The target is a eukaryotic ACB domain-containing protein.

Target sequence: MSLAENFEAAAAEVKTFTTKPTNEDLLALYGLYKQAKEGDNTTGKPWAVQVEASAKWNAWDSNKGITKEAAMEKYIALVADLKKKYM

Starting nanobody (VHH) binder, numbered sequentially rather than by an antibody scheme: EVQLVESGGGLVQPGGSLRLSCTASGMILGIYAMGWYRQAPGNQRELAATINYQGSTDYADSVKGRFTISRDKNTVYLQMNSLKPEDTAVYYCHLAQGFLGERPTEYWGQGTQVTVSS

Co-folded model of the target and the binder:
Amino acid sequence: MSLAENFEAAAAEVKTFTTKPTNEDLLALYGLYKQAKEGDNTTGKPWAVQVEASAKWNAWDSNKGITKEAAMEKYIALVADLKKKYM
Amino acid sequence: EVQLVESGGGLVQPGGSLRLSCTASGMILGIYAMGWYRQAPGNQRELAATINYQGSTDYADSVKGRFTISRDKNTVYLQMNSLKPEDTAVYYCHLAQGFLGERPTEYWGQGTQVTVSS
């Protein structure tokens, strides 16, 4: 299967986790997913008081500079690790 | 239930300094931000400074360069330097907390008076 197909399969697999991941793990998944789909974050930083928006923005922004393909590879690896914790 | 306890307010001359503190008694859960709002008589309450669990900070333009927010565990501090009469207000500690995908829960302190006058 292609890298893109493996990436989408990993994303689908996250939906089948039997326990709810921590916020930290969810943000790590979110940041890599956004980098893989959209590339570098070019959006403005939300104010810190907007708790969820700020956390998501930082998770995405922390991946700035890696390619979409590298983000897909990192995402797939992260899902493989998280399966040990949540399946 | 979380309760917020403020301290450090008082009367100070223009140009002076005060340090406010706010301690959250109870468990802070999930992702969060803490900070300070202020309200002068006849005005709407406004956000002065905020810091989140990752250490990111934001300030109202009116206090930038004069106020510094910091955090140590469940206590947040507001260092207020170069105080002006316009900074006179009741300062309220604020906490917003929650989990991803959920509406945050907000908590407010009772307020502490800061008066800047000759």
């Amino acid at each position: 299967m292609s890298l893109a197909e493996n990436f989408e399969a990993a994303a689908a697999e996250v939906k089948t986790f039997t326990t709810k991941p921590t916020n930290e793990d969810l943000l790590a998944l979110y940041g890599l997913y956004k980098q893989a789909k959209e590339g570098d974050n070019t959006t403005g930083k939300p104010w810190a008081v907007q708790v969820e928006a700020s956390a998501k923005w930082n998770a995405w922004d922390s991946n700035k500079g890696i390619t979409k393909e590298a983000a897909m590879e990192k995402y797939i690896a992260l899902v493989a690790d998280l399966k040990k914790k949540y399946m | 239930e979380v309760q917020l306890v403020e301290s450090g307010g008082g009367l100070v001359q223009p140009g002076g300094s005060l340090r406010l503190s706010c301690t959250a008694s109870g468990m802070i859960l999930g992702i969060y931000a803490m900070g300070w709002y202020r309200q002068a008589p006849g005005n709407q309450r406004e956000l002065a400074a905020t810091i989140n669990y990752q250490g990111s900070t934001d300030y109202a333009d009116s206090v930038k360069g004069r106020f510094t927010i910091s955090r140590d565990k469940n206590t947040v501090y507001l260092q207020m330097n170069s105080l002006k009469p316009e900074d006179t207000a009741v300062y309220y500690c604020h906490l917003a907390q929650g989990f991803l995908g959920e509406r945050p829960t907000e908590y407010w302190g009772q307020g502490t008076q800061v008066t800047v006058s000759s």

All structures and effects described here are computed predictions, assessed at the binding interface rather than measured.

## Variant 1

Problem: What would you expect if Y53I and L100Y were applied to the starting binder?

Solution: Expect weaker predicted binding, so the starting design remains the baseline. Binder Y53 in CDR2 rests against target A55. Binder L100 in CDR3 nestles among target N23, L26, L27 and E52, and its backbone hydrogen-bonds to N23. The variant cannot be placed reliably on the target. Tyrosine may be too bulky for leucine's niche, but either substitution could be responsible.

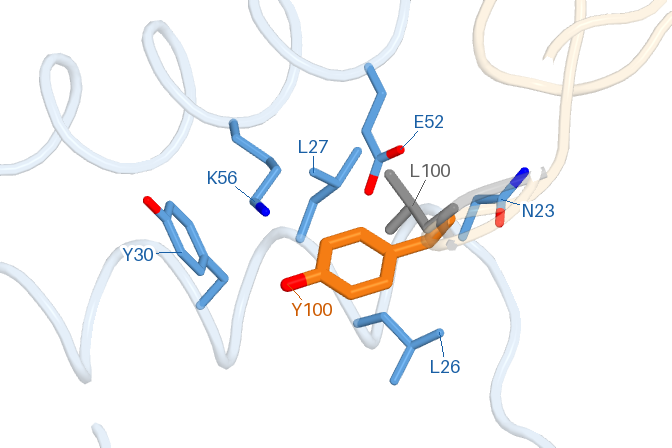
L100Y beside target N23, L26, L27 and E52, with the old side chain gray, the new one orange and target residues blue. Here and below, any dashes link polar atoms that lie close in one sampled model; the text follows the consensus of the predictions, so the two can differ.

## Variant 2

Problem: With T50V, is predicted binding tightened or loosened?

Solution: Seemingly neither, and the baseline keeps T50. Threonine and valine at this CDR2 position both touch A48 and V49 in a target loop. They are nearly the same shape, so fit probably matters more here than threonine's hydroxyl.

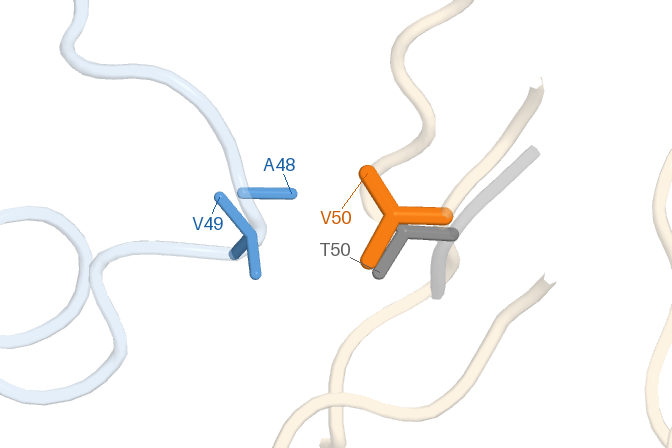
T50V beside target A48 and V49.

## Variant 3

Problem: Would leaving the combination F99W, L100I and G101Y off the panel mean missing a better binder?

Solution: Yes, it is predicted to bind better, and it becomes the baseline. In CDR3, F99 only grazes target N23, whereas W99 lies against K20 and N23. I100 preserves leucine's contacts. Y101 keeps glycine's backbone hydrogen bond to target E52 and adds packing on L26 and K56, although binder I31 loses touch with E52. The larger rings plausibly bury more surface, but the gain belongs to the substitutions as a group.

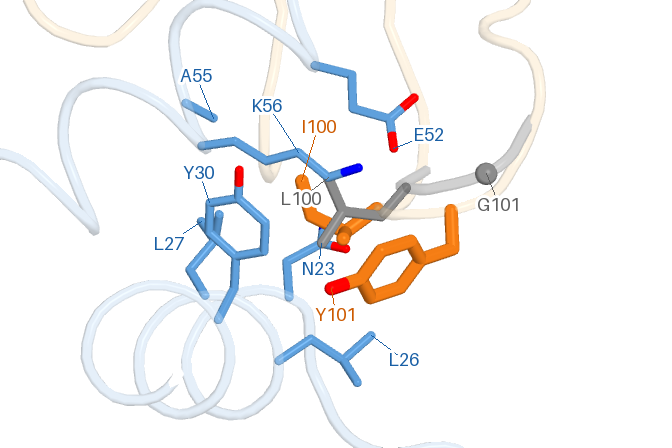
L100I and G101Y beside target N23, L26, L27, E52 and K56.

## Variant 4

Problem: Evaluate G30R with Y59F: better binder, worse binder, or equivalent?

Solution: A far worse binder in the prediction, so neither is kept. Binder G30 in CDR1 has no lasting target contact, and Y59 in CDR2 only brushes target W47. Even so, no dependable bound arrangement emerges. The contacts do not explain this, though CDR1 may need glycine's backbone flexibility.

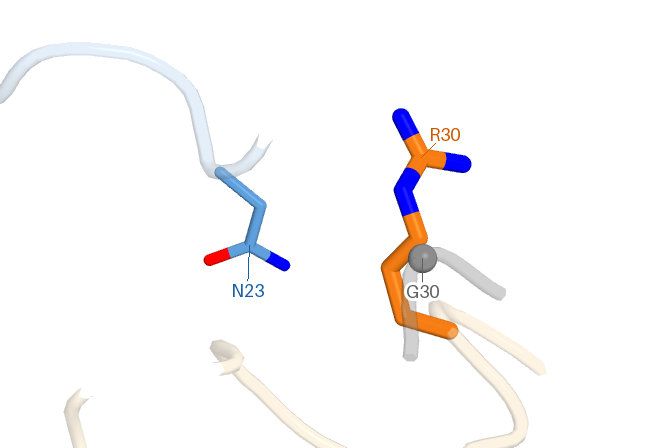
G30R near target N23, with the variant laid onto the baseline's pose.

## Variant 5

Problem: What would you expect from Y32W, Y53W and Y101G together?

Solution: Expect roughly unchanged binding, and the baseline stands. In CDR1, W32 skims target V51 just as tyrosine does. Binder W53 extends its packing from target A55 to V51 and S54. G101 keeps the backbone bond to target E52 but gives up L26 and K56. Binder T50 also loses target A48, and binder N52 loses its hydrogen bond to target S54. Gains and losses may cancel.

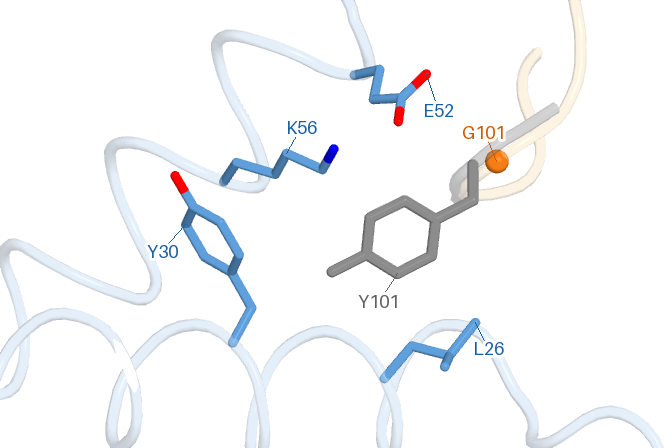
Y101G beside target L26, Y30, E52 and K56.

## Variant 6

Problem: Do I31L and T50I together tighten or loosen binding?

Solution: They loosen it, by the look of the model, and neither is carried forward. In CDR1, I31 touches target V51, while L31 instead meets N23, L27 and A55. Binder I50 holds target V49 but loses A48. Binder A33 and framework L47 both lose target V49, and L47 also leaves W47. The pair seems to shift the binder off this hydrophobic loop.

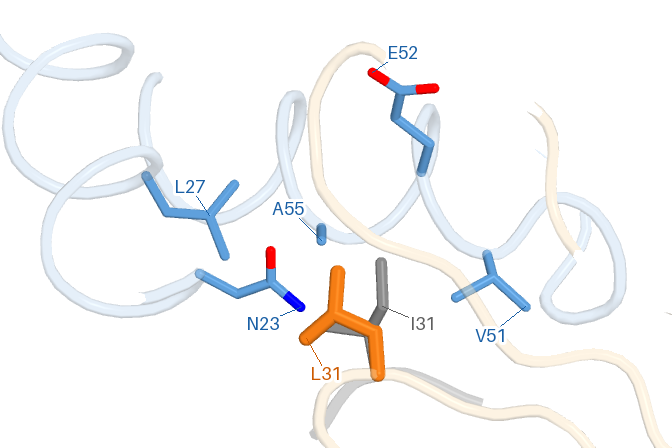
I31L beside target N23, L27, V51 and A55.

## Variant 7

Problem: If the panel omits the variant with Y32D, D58E and Y101V, does it miss a better binder?

Solution: No, predicted binding declines sharply, and the baseline holds. Binder D58 in CDR2 packs against target W47 and hydrogen-bonds to the backbone of A48, a geometry that the longer glutamate may not reproduce. The other substitutions remove the binder's rings near target V51 and against L26 and K56. With no trustworthy complex to inspect, the cause stays open.

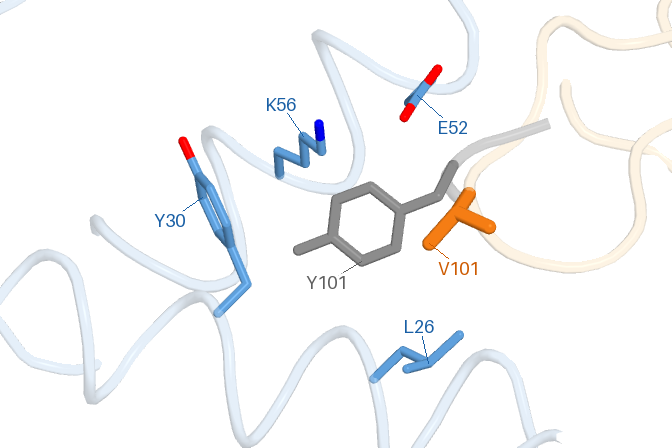
Y101V near target L26, E52 and K56, with the variant laid onto the baseline's pose.

## Variant 8

Problem: Evaluate I100M, Y101W and E102Q together: better, worse, or equivalent?

Solution: Much worse, as computed, and all are discarded. The model finds no convincing placement. In CDR3, flexible methionine replaces the branched side chain against target L26 and L27, and tryptophan enlarges the ring beside K56. Neutral glutamine cannot make the salt bridge that binder E102 forms with target K20. Any of these could contribute.

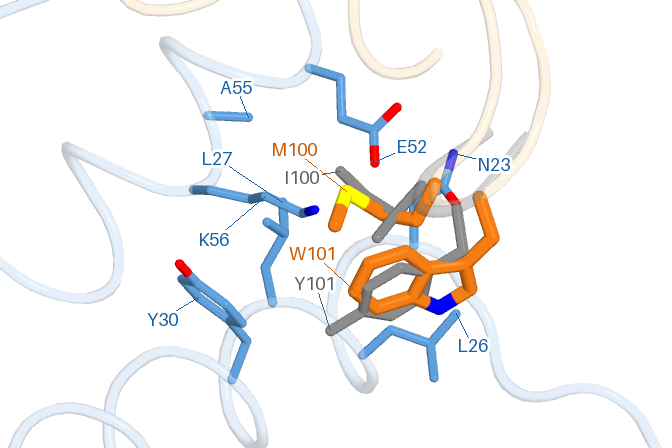
I100M and Y101W beside target N23, L26, L27, E52 and K56.

## Variant 9

Problem: What would you expect if the baseline received A33L and T50M?

Solution: Expect much weaker predicted binding, so the baseline is unchanged. Binder A33 in CDR1 and T50 both touch target V49, and T50 also touches A48. With both enlarged, the binder has no well-defined position on the target. Small side chains probably leave the room this target loop needs.

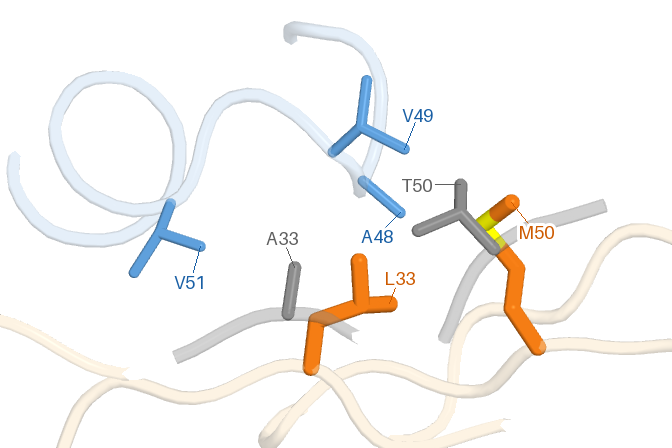
A33L and T50M beside target A48, V49 and V51.

## Variant 10

Problem: With Y32E and T50Y, is binding tightened or loosened?

Solution: Greatly loosened in the prediction, and neither is retained. Glutamate puts a charge near the target's nonpolar V51, while tyrosine brings a large ring to the spot where threonine meets target A48 and V49. The predicted placement is unreliable. Crowding would fit the other results at binder position 50, but Y32E could matter too.

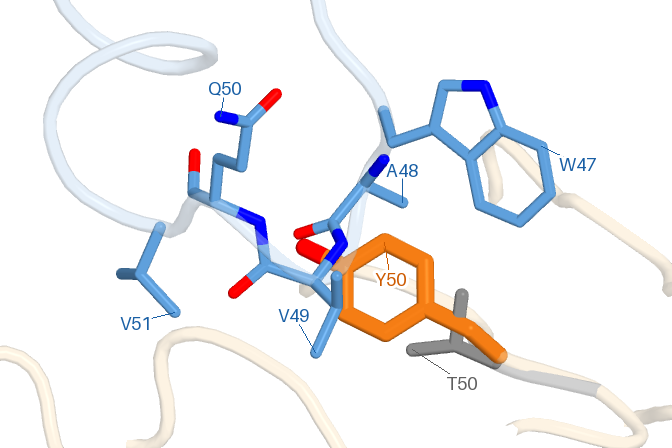
T50Y near target W47, A48 and V49, with the variant laid onto the baseline's pose.

## Variant 11

Problem: Would dropping D58V with Y101N from the panel cost us a better binder?

Solution: No, modelled binding falls steeply, and the baseline stays. The variant yields no credible complex. Valine's side chain cannot replace aspartate's hydrogen bond to the target A48 backbone, and asparagine offers less surface than tyrosine to target L26 and K56. Variant 5 tolerates losing that tyrosine, which casts suspicion on D58V without isolating it.

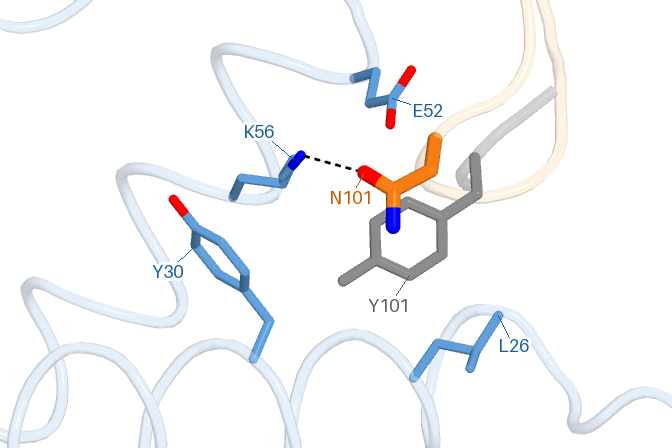
Y101N beside target L26, Y30, E52 and K56.

## Variant 12

Problem: Evaluate Y53F alone: better, worse, or equivalent?

Solution: A worse predicted binder, so the baseline keeps Y53. Either ring rests on target A55. Elsewhere, binder I31 gains target E52 and I100 gains K56, while binder A33 loses target V49. The missing hydroxyl has no evident hydrogen-bond partner on the target, so the contacts offer no clear explanation.

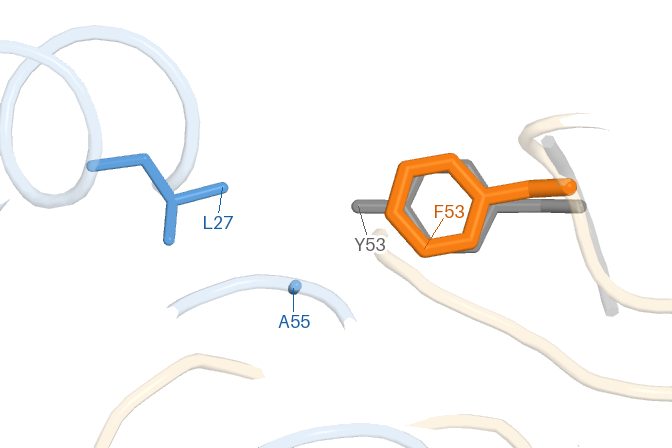
Y53F beside target L27 and A55.

## Variant 13

Problem: What would you expect from P104L?

Solution: Expect much stronger predicted binding, and this becomes the baseline. In CDR3, P104 makes no persistent target contact, and L104 only just reaches target V51. More happens elsewhere: binder I31 regains target E52, binder N52 hydrogen-bonds to the target A48 backbone, and binder Y53 gains target V51. Releasing proline's backbone constraint may let the binder settle more closely.

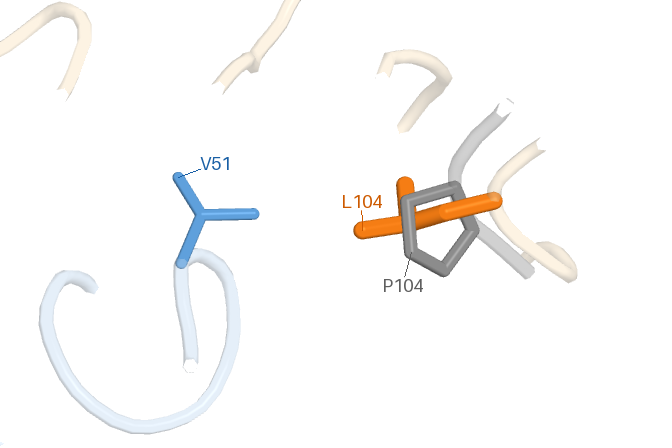
P104L beside target V51.

## Variant 14

Problem: Is binding tightened or loosened by Y53F together with S56D?

Solution: Tightened, according to the prediction, and both enter the baseline. Binder F53 keeps tyrosine's contacts with target V51 and A55. In CDR2, S56 hydrogen-bonds to target K45, whereas D56 packs against that lysine, forms a salt bridge with it, and hydrogen-bonds to target S54 and N58. A carboxylate suits this positive, polar patch. Y53F alone scores as a loss on an earlier baseline, but S56D is never tried alone, so their shares remain uncertain.

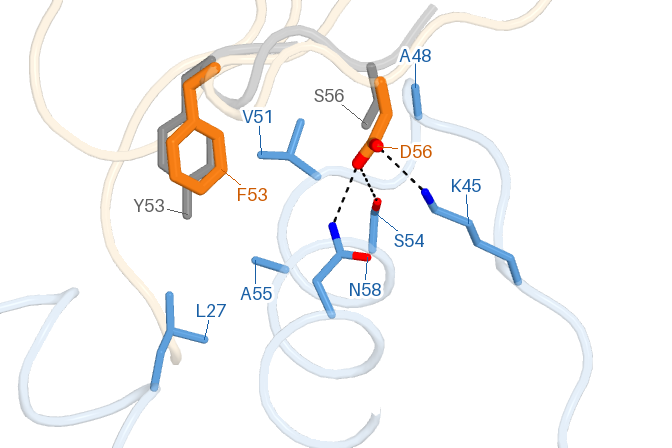
S56D and Y53F beside target K45, V51, S54, A55 and N58.

## Variant 15

Problem: Would a panel without Y32V be missing a better binder?

Solution: No, computed binding drops heavily, and Y32 stays. Valine actually packs on target V51, which tyrosine only grazes. Binder F53 also gains target N23 and L27, and binder D58 gains packing on A48. However, binder I31 loses target N23, V51 and E52. An aromatic ring at position 32 may hold its neighbor in place, consistent with tryptophan being tolerated in variant 5.

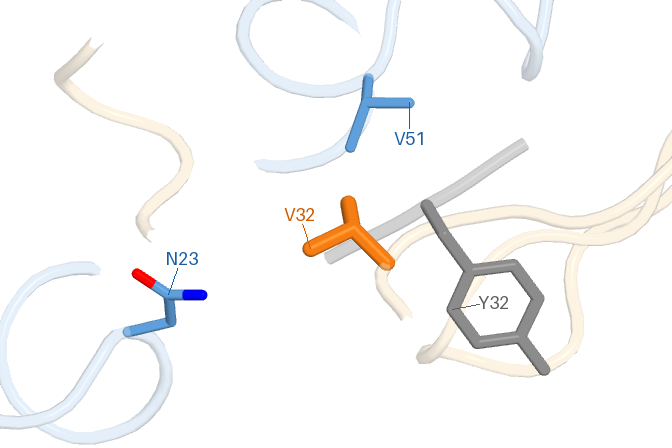
Y32V beside target N23 and V51.

## Variant 16

Problem: Evaluate T50L with I100W: better, worse, or equivalent?

Solution: Far worse in the model, so the baseline is unchanged. Binder L50 keeps target V49 but loses A48. Binder W100 still hydrogen-bonds to target N23, though no longer through its own backbone, and trades L26 for A55. Binder D58 adds contacts with target A48 and V49, but binder L47 leaves W47 and V49, and I31 leaves N23. The altered shapes probably unseat the binder, with neither substitution singled out.

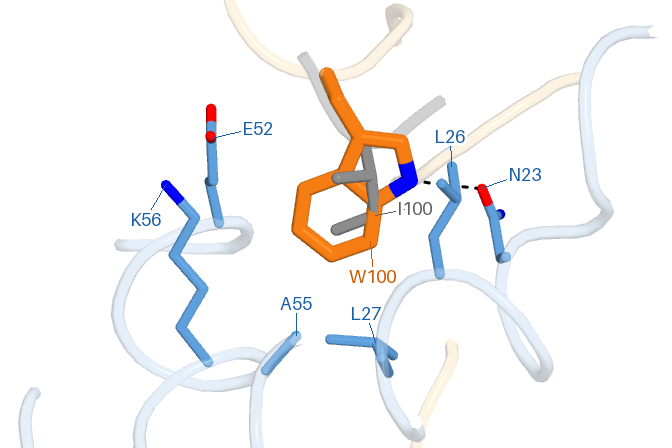
I100W beside target N23, L26, L27, E52 and A55.

## Variant 17

Problem: What would you expect if I31A were applied to the baseline?

Solution: Expect weaker predicted binding, so I31 is retained. Isoleucine fits against target N23, V51 and E52, while alanine only brushes N23 and V51. Binder Y101 also loses its backbone hydrogen bond to target E52. A methyl group seems too small to fill this space.

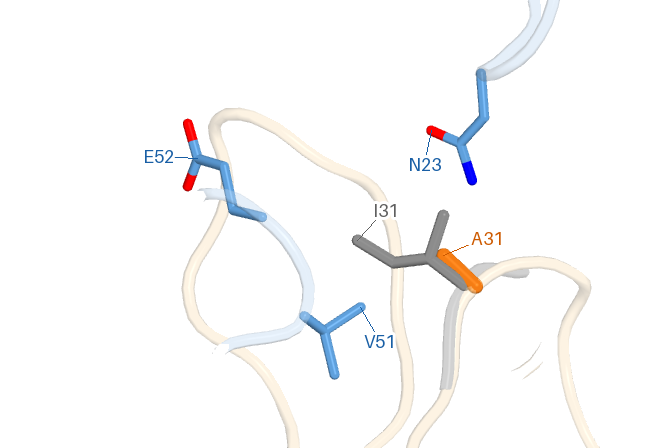
I31A beside target N23, V51 and E52.

## What this target favors

The best design is variant 14, carrying Y53F, S56D, F99W, L100I, G101Y and P104L. It has a confidently modelled interface and is predicted to bind far better than the starting nanobody.

Final sequence: EVQLVESGGGLVQPGGSLRLSCTASGMILGIYAMGWYRQAPGNQRELAATINFQGDTDYADSVKGRFTISRDKNTVYLQMNSLKPEDTAVYYCHLAQGWIYERLTEYWGQGTQVTVSS

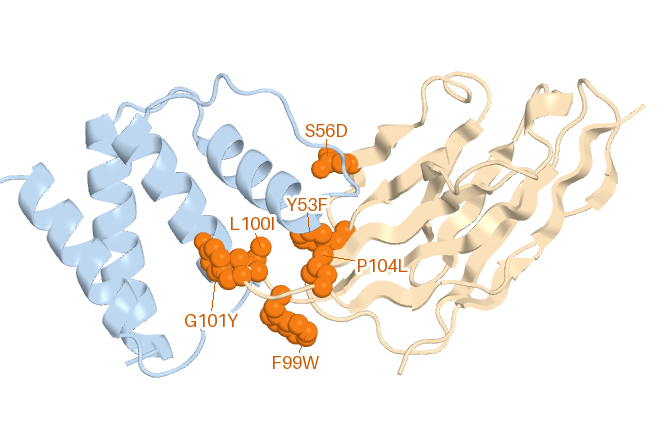
The whole final complex, with the target pale blue, the binder pale orange and side chains that differ from the start as orange spheres.

Against the target's helices, the predictions favor well-fitted hydrophobic side chains: binder I31 on target N23, V51 and E52, and a branched aliphatic residue at binder 100 on L26 and L27. The best design adds rings at binder 53, 99 and 101, although none is shown to help alone. The clearest single gain comes from leucine in place of proline at binder 104, beside target V51.

At the target loop containing W47, A48 and V49, they favor keeping binder L47, a small residue at 33, and threonine or valine at 50. The favored polar arrangement pairs binder D56 with target K45 and E102 with K20, while binder N52 and D58 hydrogen-bond to the target A48 backbone and Q54 to target N58.

The predictions argue against trimming binder I31 to alanine or replacing Y32 with valine. More tentatively, since these changes only appear in combinations, they discourage bulk at binder 33, 50 and 100, acids at 32, and replacing G30 or D58.